The target was a LytTR family transcriptional regulator DNA-binding domain-containing protein from Megasphaera, possibly represented by a single domain.

Target sequence: MRKKVIFRLVGGGIQVEEINHILFVESNGHVQQVHTVDGSMLETRQSLLAMLQTFETLAPGQFVSPGKGYIVNQSAIHIIKSEYIEVKGHKIPLAKRKYRQFQEDYFKFIFSKDE

The binder was a nanobody of 118 residues, with this starting sequence: EVQLVESGGGLVQPGRSLTLSCAASGFDFGDYVMGWYRQAPGKQRELVAAIFGENTNYADSVKGRFTISRDNAKNSIYLQMNSLRPEDTALYYCARIPGGDYRKPDVWGQGTQVTVSS

Computed backbone of the complex, before any changes:
């Protein structure tokens, strides 16, 4: 069954997305920008913390924060370097102190798919 | 050019040990999950061991007998195989795993044969 996330849009209304279509979330001033697989982006005032909690409920272990202002879908990561993560050509900053823990979380994620 | 080259295979008797090596060129192997796979005749290729940073994973059939390791300075990974059994006989491959699915490596080596026989 495909799990869905509801976003409350800046400007009113809602948008429903399949959880696996979300690539990453980036804070931009007063709003959070949610990037999706089709290359589009939606804006919401929902907090990063609230979204991360929702994502964890719907897809345990799939979404993590590599640093302040970001949530990333681990299944969409292409490269993990000590300074950034690459997702669909986007470079997402990775806090240096988080690098080791991020490697561990990512490794657990890719081998948990067999469960 | 991205390349993986395995070495160290051979014919050994049951109970003996062998070390496989995999040298990476054209990329920094530390940026990727790297794995050893094997394929016995008539069987599907299976993951044996994987490494990323300090994290390792092993197939149940080899846990406790095989050890994956890395040498960052040589851009290489290794597979120490102890207490070898006839069922370990296979073509062993080094592979790079780019995304979140270890079933879909994007770069393979040519393989090195390990034969365990009396």
């Amino acid at each position: 069954m495909r799990k869905k996330v509801i976003f409350r849009l800046v400007g009113g209304g809602i948008q429903v997305e399949e959880i696996n279509h979300i690539l990453f979330v980036e804070s931009n001033g007063h709003v959070q920008q949610v990037h999706t697989v089709d290359g589009s982006m939606l804006e919401t005032r929902q907090s990063l913390l609230a979204m991360l909690q929702t994502f964890e409920t719907l897809a345990p272990g799939q979404f993590v924060s590599p640093g302040k202002g970001y949530i990333v879908n681990q299944s969409a990561i292409h490269i993990i370097k000590s300074e950034y993560i690459e997702v669909k050509g986007h470079k997402i900053p990775l806090a240096k102190r988080k690098y080791r823990q991020f490697q561990e979380d990512y490794f657990k994620f890719i081998f948990s798919k067999d469960e | 050019e991205v390349q993986l080259v395995e070495s160290g295979g051979g014919l050994v008797q049951p109970g003996r040990s062998l070390t496989l090596s995999c040298a990476a060129s054209g990329f920094d192997f530390g940026d990727y999950v790297m794995g050893w796979y094997r394929q016995a005749p008539g069987k599907q290729r299976e993951l044996v061991a994987a490494i990323f940073g300090e994290n390792t994973n092993y197939a149940d059939s080899v846990k406790g007998r095989f050890t994956i390791s890395r040498d960052n300075a040589k851009n290489s990974i290794y597979l120490q195989m102890n207490s070898l059994r006839p069922e370990d006989t296979a073509l062993y491959y080094c592979a790079r795993i780019p995304g979140g699915d270890y079933r879909k490596p994007d770069v393979w080596g040519q393989g090195t044969q390990v034969t365990v026989s009396s």

Numbering ran sequentially along each chain, without an antibody scheme. The site on the target combined a helical face, bearing Tyr106, Phe107, Ile110 and Phe111, with a strand bearing Ile79, Ile80 and Lys81. The binder covered the helix with Val33 of CDR1, framework Leu47 and much of CDR2. Its Asp31 and Tyr32 met the strand, while CDR3 reached toward target Lys113 and Asp114.

All structures and outcomes were computed, and none was confirmed by experiment. Each step was made on, and compared with, the best design so far, called the parent sequence.

## Step 1: Positions 33 and 99

The mutant Val33Tyr/Gly99Val was classified as roughly neutral for predicted affinity. Binder Tyr33 hydrogen-bonded to the backbone of target Gln103 and Phe107, and Val99 in CDR3 lay against target Ile79, Ile80 and Tyr106. The pose shifted, however, and binder Asp31 lost its salt bridge to target Lys81, perhaps offsetting these gains. The parent sequence was retained.

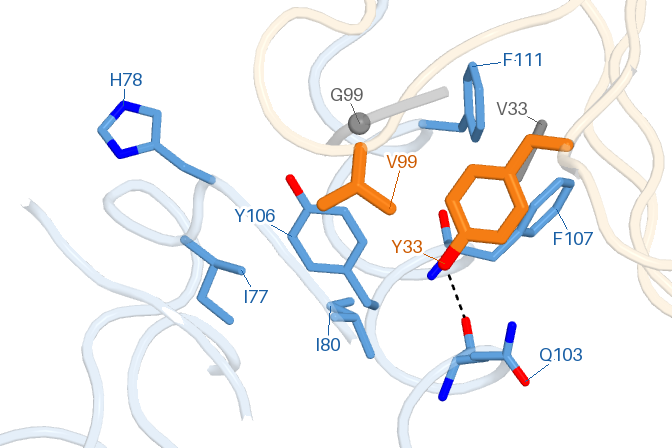
Val33Tyr/Gly99Val near target Ile80, Tyr106 and Phe107, with the old binder laid onto the new pose; old side chains are gray, new ones orange and target residues blue. Here and below, any dashes link polar atoms that lie close in one sampled model; only those that persist from model to model count as bonds in the text.

## Step 2: Positions 56 and 100

Thr56Ile/Gly100Ser in the binder was expected to raise affinity. In CDR3, the Gly100 backbone had hydrogen-bonded to target Tyr106 and Lys113, whereas Ser100 formed a main-chain hydrogen bond with the backbone of target Ser75. Binder Val33 also gained contact with target Phe111. Position 56 in CDR2 only grazed target Phe107 before and after, although neither replacement was tested alone. Both entered the parent sequence.

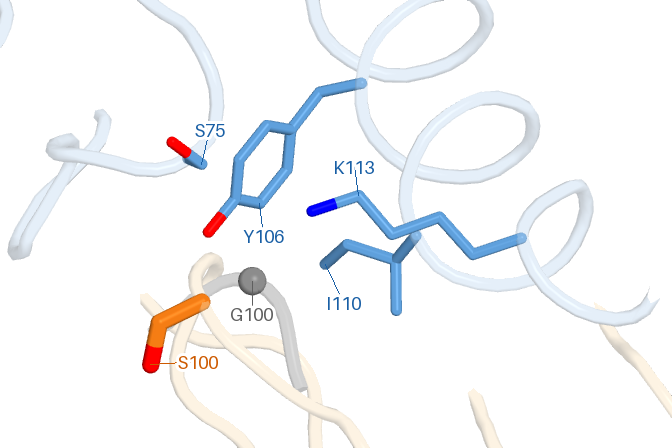
Gly100Ser with target Ser75, Tyr106, Ile110 and Lys113.

## Step 3: Positions 52 and 103

Owing to Phe52Ile/Arg103Tyr, the predicted complex weakened greatly, and the pair was discarded. Phe52 in CDR2 had bridged strand and helix through target Ile80, Gln103, Tyr106 and Phe107, whereas binder Arg103 had no stable partner in this parent. The variant could not be placed reliably, so loss of the aromatic bridge was only a plausible cause.

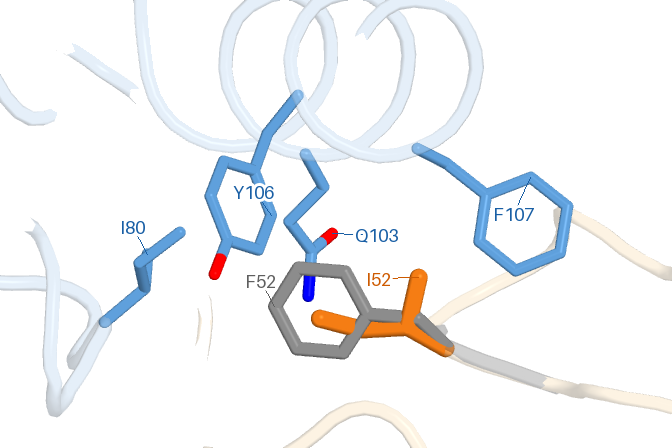
Phe52Ile, laid onto the earlier pose, with target Ile80, Gln103, Tyr106 and Phe107.

## Step 4: Positions 52 and 57

Prediction placed Phe52His/Asn57Met far below the parent sequence, which was kept. No dependable binding geometry emerged. Binder Asn57 had rested on target Phe107 and Phe111. At position 52, histidine preserved a ring, but a smaller and more polar one that probably suited the largely hydrophobic surroundings less well.

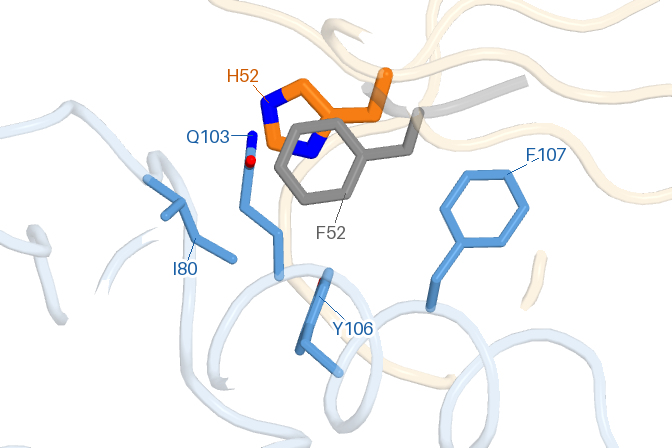
Phe52His among target Ile80, Gln103, Tyr106 and Phe107.

## Step 5: Positions 31 and 55

The sequence containing Asp31Ile/Asn55Arg was predicted to bind far more loosely and was dropped. Binder Asp31 had held the target strand by contact with Ile79, a main-chain hydrogen bond with Ile80 and a salt bridge with Lys81. Binder Asn55 had lain against target Glu104 and Phe107. Isoleucine could not supply the charge pair, but the variant's pose was too uncertain to apportion the loss.

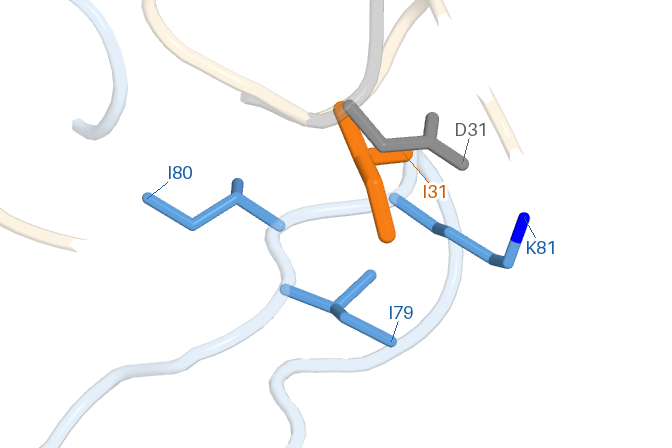
Asp31Ile, laid onto the earlier pose, beside target Ile79, Ile80 and Lys81.

## Step 6: Positions 31 and 100

The mutant Asp31Met/Ser100Leu was computed to be strongly affinity-reducing and was set aside. Its orientation on the target was unresolved. Methionine removed the carboxylate facing target Lys81, and leucine added bulk where CDR3 approached target Ser75; either could have been responsible.

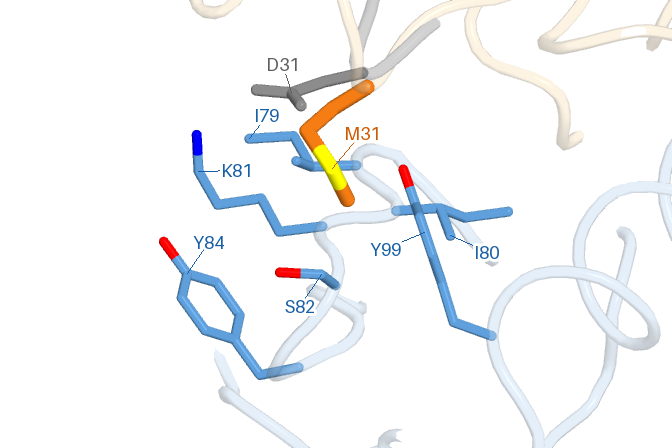
Asp31Met, superposed on the earlier pose, near target Ile79, Ile80, Lys81 and Tyr84.

## Step 7: Positions 55 and 57

Asn55Val/Asn57Lys in the binder was expected to lower affinity sharply, and the parent sequence stood. Both CDR2 asparagines had touched target Phe107. No trustworthy pose remained, possibly because valine branched too close to the loop backbone or because lysine brought a charge to an aromatic surface.

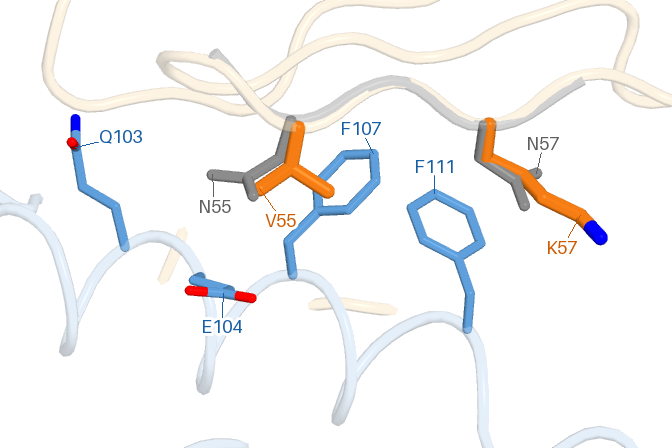
Asn55Val/Asn57Lys, laid onto the earlier pose, with target Glu104, Phe107 and Phe111.

## Step 8: Positions 50 and 55

With Ala50Trp/Asn55Val, the modelled complex became much weaker, and neither replacement was kept. The methyl group of binder Ala50 had fitted against target Phe107 and Phe111, where an indole probably lacked room. No reliable structure was available to check this, and Asn55Val had already accompanied one large loss.

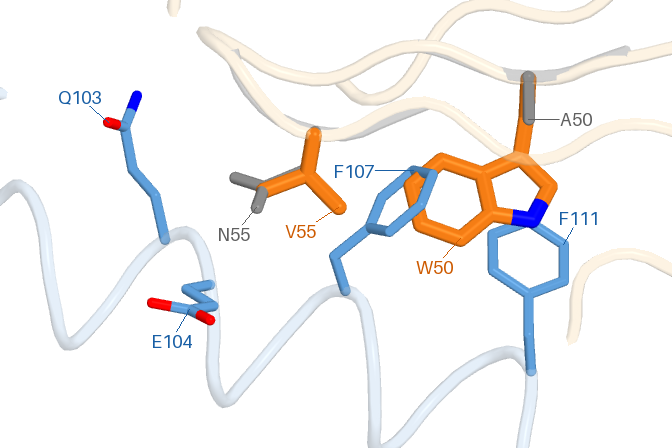
Ala50Trp/Asn55Val, superposed on the earlier pose, with target Glu104, Phe107 and Phe111.

## Step 9: Positions 55 and 102

Asn55Asp/Tyr102Phe ranked far below the parent sequence in the predictions and was rejected. The variant found no well-defined pose. Aspartate may have been repelled by neighbouring target Glu104, while phenylalanine removed the hydroxyl from a CDR3 ring that had leaned on target Ile110 and Phe111.

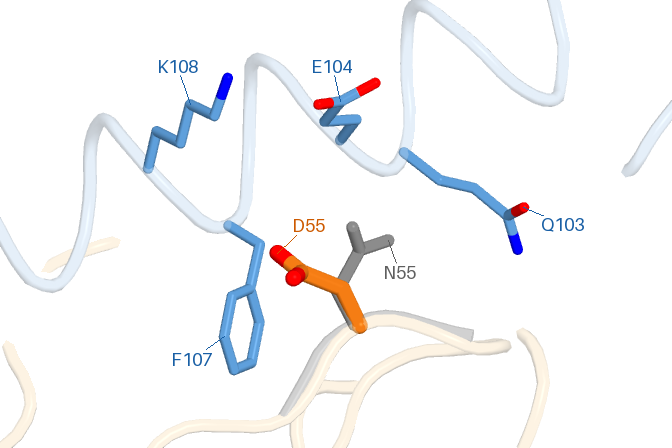
Asn55Asp, laid onto the earlier pose, near target Glu104, Phe107 and Lys108.

## Step 10: Positions 32 and 50

The sequence containing Tyr32Phe/Ala50Ser was predicted to bind much more loosely and went no further. Binder Tyr32, which had contacted target Ile79, lost a hydroxyl, and position 50 gained one beside target Phe107 and Phe111. Burying that polar group may have been costly, although the new contacts could not be determined.

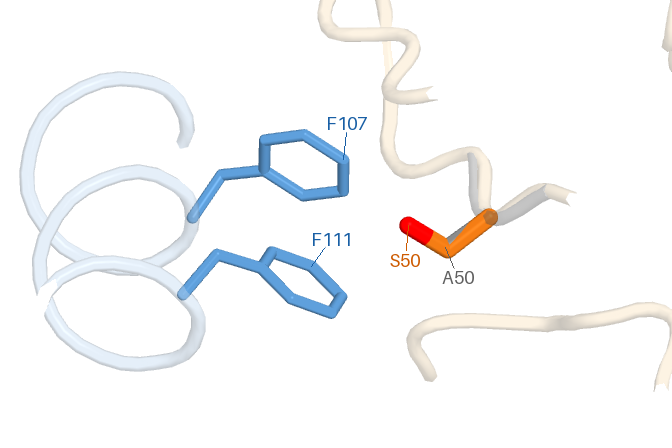
Ala50Ser, laid onto the earlier pose, against target Phe107 and Phe111.

## Step 11: Positions 55 and 102

The mutant Asn55Ala/Tyr102Trp was classified by prediction as strongly affinity-reducing and was discarded. Binder Ala55 retained target Phe107 but lost Glu104, and binder Trp102 retained target Phe111 but lost Ile110. Binder Val33 also parted from target Tyr106 and Phe111, suggesting a looser fit along the helix.

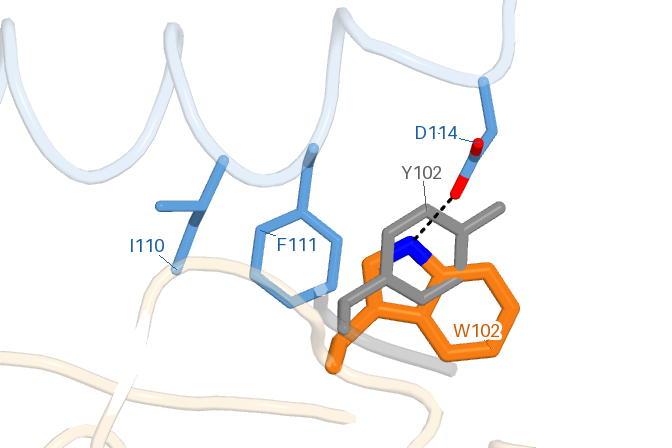
Tyr102Trp with target Ile110, Phe111 and Asp114.

## Step 12: Positions 32 and 103

Tyr32Lys/Arg103Trp was expected to lower affinity greatly, leaving the parent sequence in place. Lysine replaced a ring that had covered target Ile79 with a flexible, charged chain. Binder Arg103 had made no persistent contact, and the variant lacked a credible pose, so the part played by tryptophan remained unexplained.

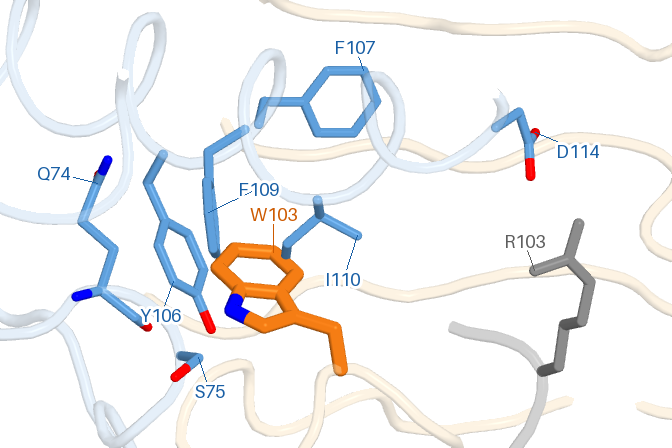
Arg103Trp, superposed on the earlier pose, with target Phe109, Ile110 and Asp114.

## Step 13: Positions 32 and 57

Owing to Tyr32His/Asn57Tyr, the predicted complex strengthened. Binder His32 exchanged contact with target Ile79 for contact with His78, also hydrogen-bonding to its backbone. Binder Tyr57 lay on target Phe107, a reasonable partner for an aromatic ring, but gave up Phe111. The backbones of binder Gly99 and Ser100 gained hydrogen bonds to target Lys113. The two replacements could not be credited separately, and both joined the parent sequence.

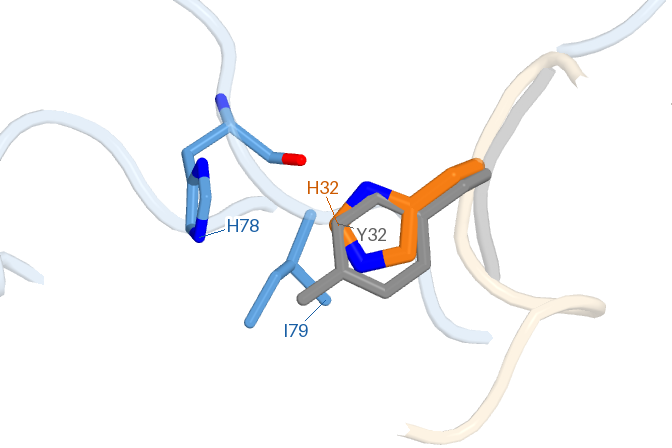
Tyr32His beside target His78 and Ile79.

## Step 14: Positions 52 and 100

Prediction put Phe52Leu/Ser100Asn far below the new parent sequence, which was retained. Binder Leu52 still touched the helix but no longer reached target Ile80, and binder Val33 lost target Phe107 and Ile110. Binder Asn100 contacted target Ser75 without the former main-chain hydrogen bond. Hydrophobicity alone thus seemed insufficient at position 52, although either replacement could have caused the loss.

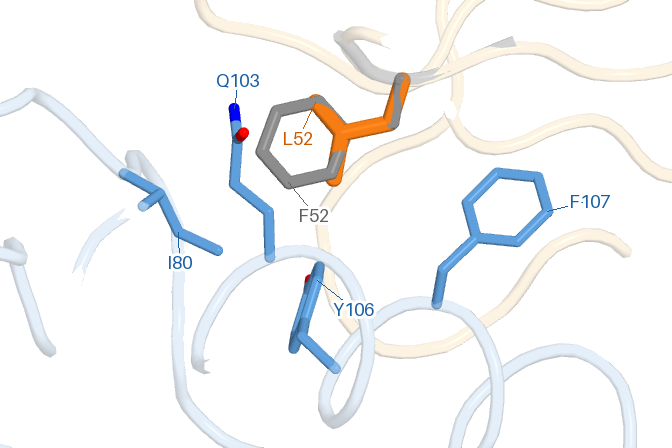
Phe52Leu with target Ile80, Gln103, Tyr106 and Phe107.

## Step 15: Positions 97 and 102

The sequence containing Ile97Tyr/Tyr102Asn was predicted to bind more loosely and was not adopted. In CDR3, Tyr97 settled on target Ile110 and Phe111, which isoleucine had only brushed. Binder Asn102 lost target Phe111 and Asp114 but hydrogen-bonded to Tyr106. The new contacts apparently did not repay the losses, which included hydrogen bonds from binder His32 to target His78 and binder Gly99 to target Tyr106.

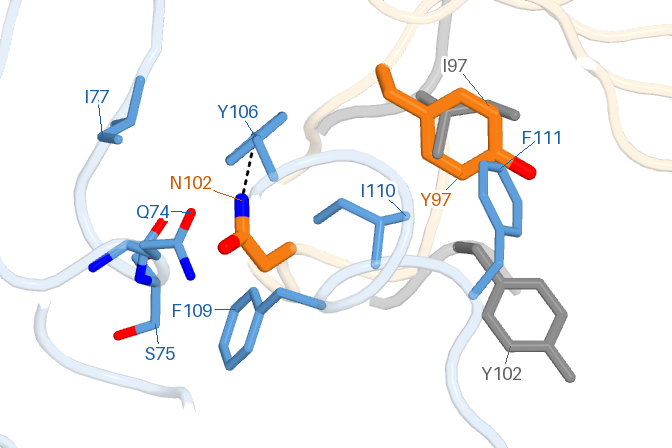
Ile97Tyr/Tyr102Asn near target Ser75, Tyr106, Ile110 and Phe111, with the old binder laid onto the new pose.

## Step 16: Positions 53 and 102

The mutant Gly53Ser/Tyr102Phe was computed to be strongly affinity-reducing and was dropped. In CDR2, Gly53 had scarcely met target Gln103, whereas Ser53 hydrogen-bonded to target Glu104. Binder Phe102 left target Asp114 and spread across the helical face. The pose shifted, separating binder Asp31 from its contacts on the strand, which probably outweighed the added packing.

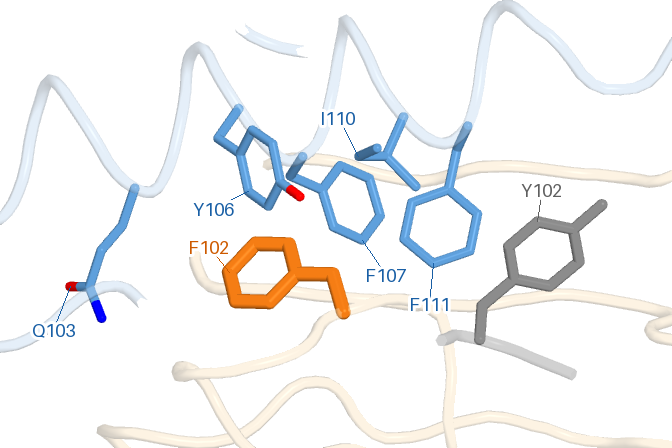
Tyr102Phe near target Tyr106, Phe107, Ile110 and Phe111, with the old binder laid onto the new pose.

## Step 17: Positions 55 and 102

Asn55Arg/Tyr102Met in the binder was expected to lower affinity severely and was rejected. In a different pose, binder Arg55 formed salt bridges with target Glu104 and Asp105 but approached the like charge of Lys108. Binder Met102 abandoned target Ile110, Phe111 and Asp114 for Gln103, Tyr106 and Phe107. The new charge pairs seemingly could not replace the original fit.

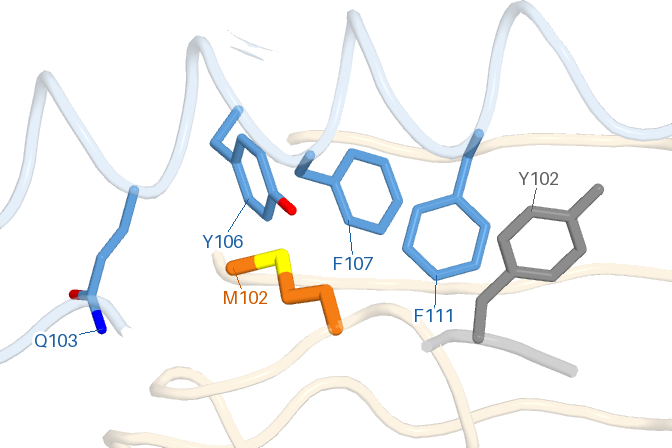
Tyr102Met near target Gln103, Tyr106 and Phe107, with the old binder laid onto the new pose.

## Step 18: Positions 53 and 100

Owing to Gly53Asp/Ser100Arg, the modelled complex weakened greatly, and the parent sequence was kept. Two small binder residues, near target Gln103 and Ser75 respectively, became larger and charged. Crowding was a possible cause, but no pose was secure enough to show it.

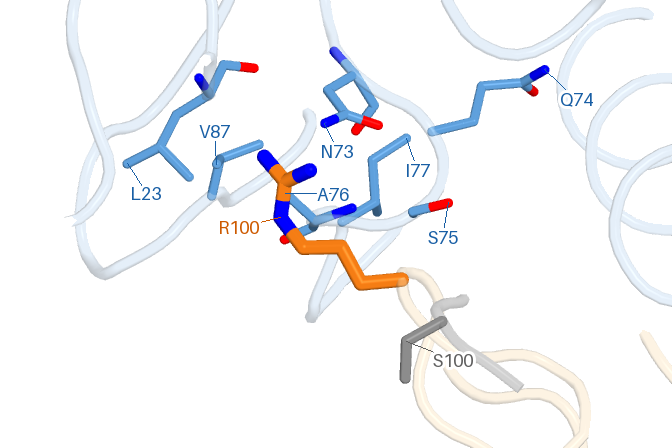
Ser100Arg, laid onto the earlier pose, near target Gln74, Ser75 and Ile77.

## The resulting interface

The best design carried Tyr32His/Thr56Ile/Asn57Tyr/Gly100Ser and ranked far above the start, with a confidently predicted interface.

Final sequence: EVQLVESGGGLVQPGRSLTLSCAASGFDFGDHVMGWYRQAPGKQRELVAAIFGENIYYADSVKGRFTISRDNAKNSIYLQMNSLRPEDTALYYCARIPGSDYRKPDVWGQGTQVTVSS

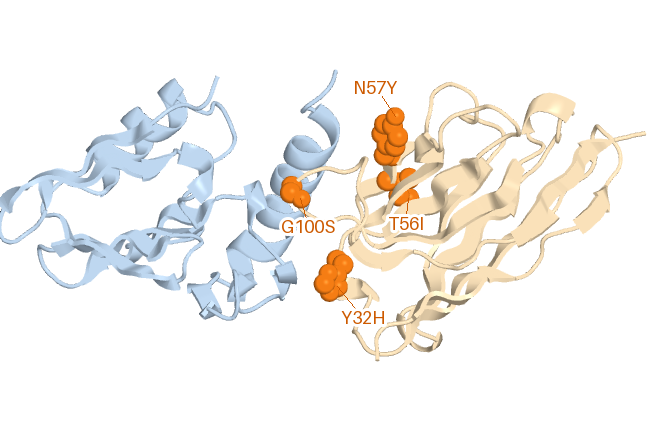
The whole final complex, with the target pale blue, the binder pale orange and side chains differing from the start as orange spheres.

The predictions favored a binder that held the target's helix and strand together, although paired replacements left each positional preference an inference. On the hydrophobic helix, they favored compact Val33 and Ala50 alongside Leu47, Tyr57 and Tyr102, with the ring of Phe52 reaching across to the strand and a neutral Asn55 beside target Glu104. On the strand, they favored acidic Asp31 opposite target Lys81 and hydrogen-bonding His32 at target His78. Small Gly99 and Ser100 supplied backbone hydrogen bonds, and binder Asp28, Glu54 and Arg103 paired with target Lys81, Arg100 and Asp114, respectively.

Added bulk was tolerated at binder positions 33 and 99 together, without gain. The predictions disfavored every pair that removed the charge of Asp31, replaced Phe52, Asn55 or Tyr102, or enlarged Ala50, Gly53 or Ser100, even when new contacts formed in exchange.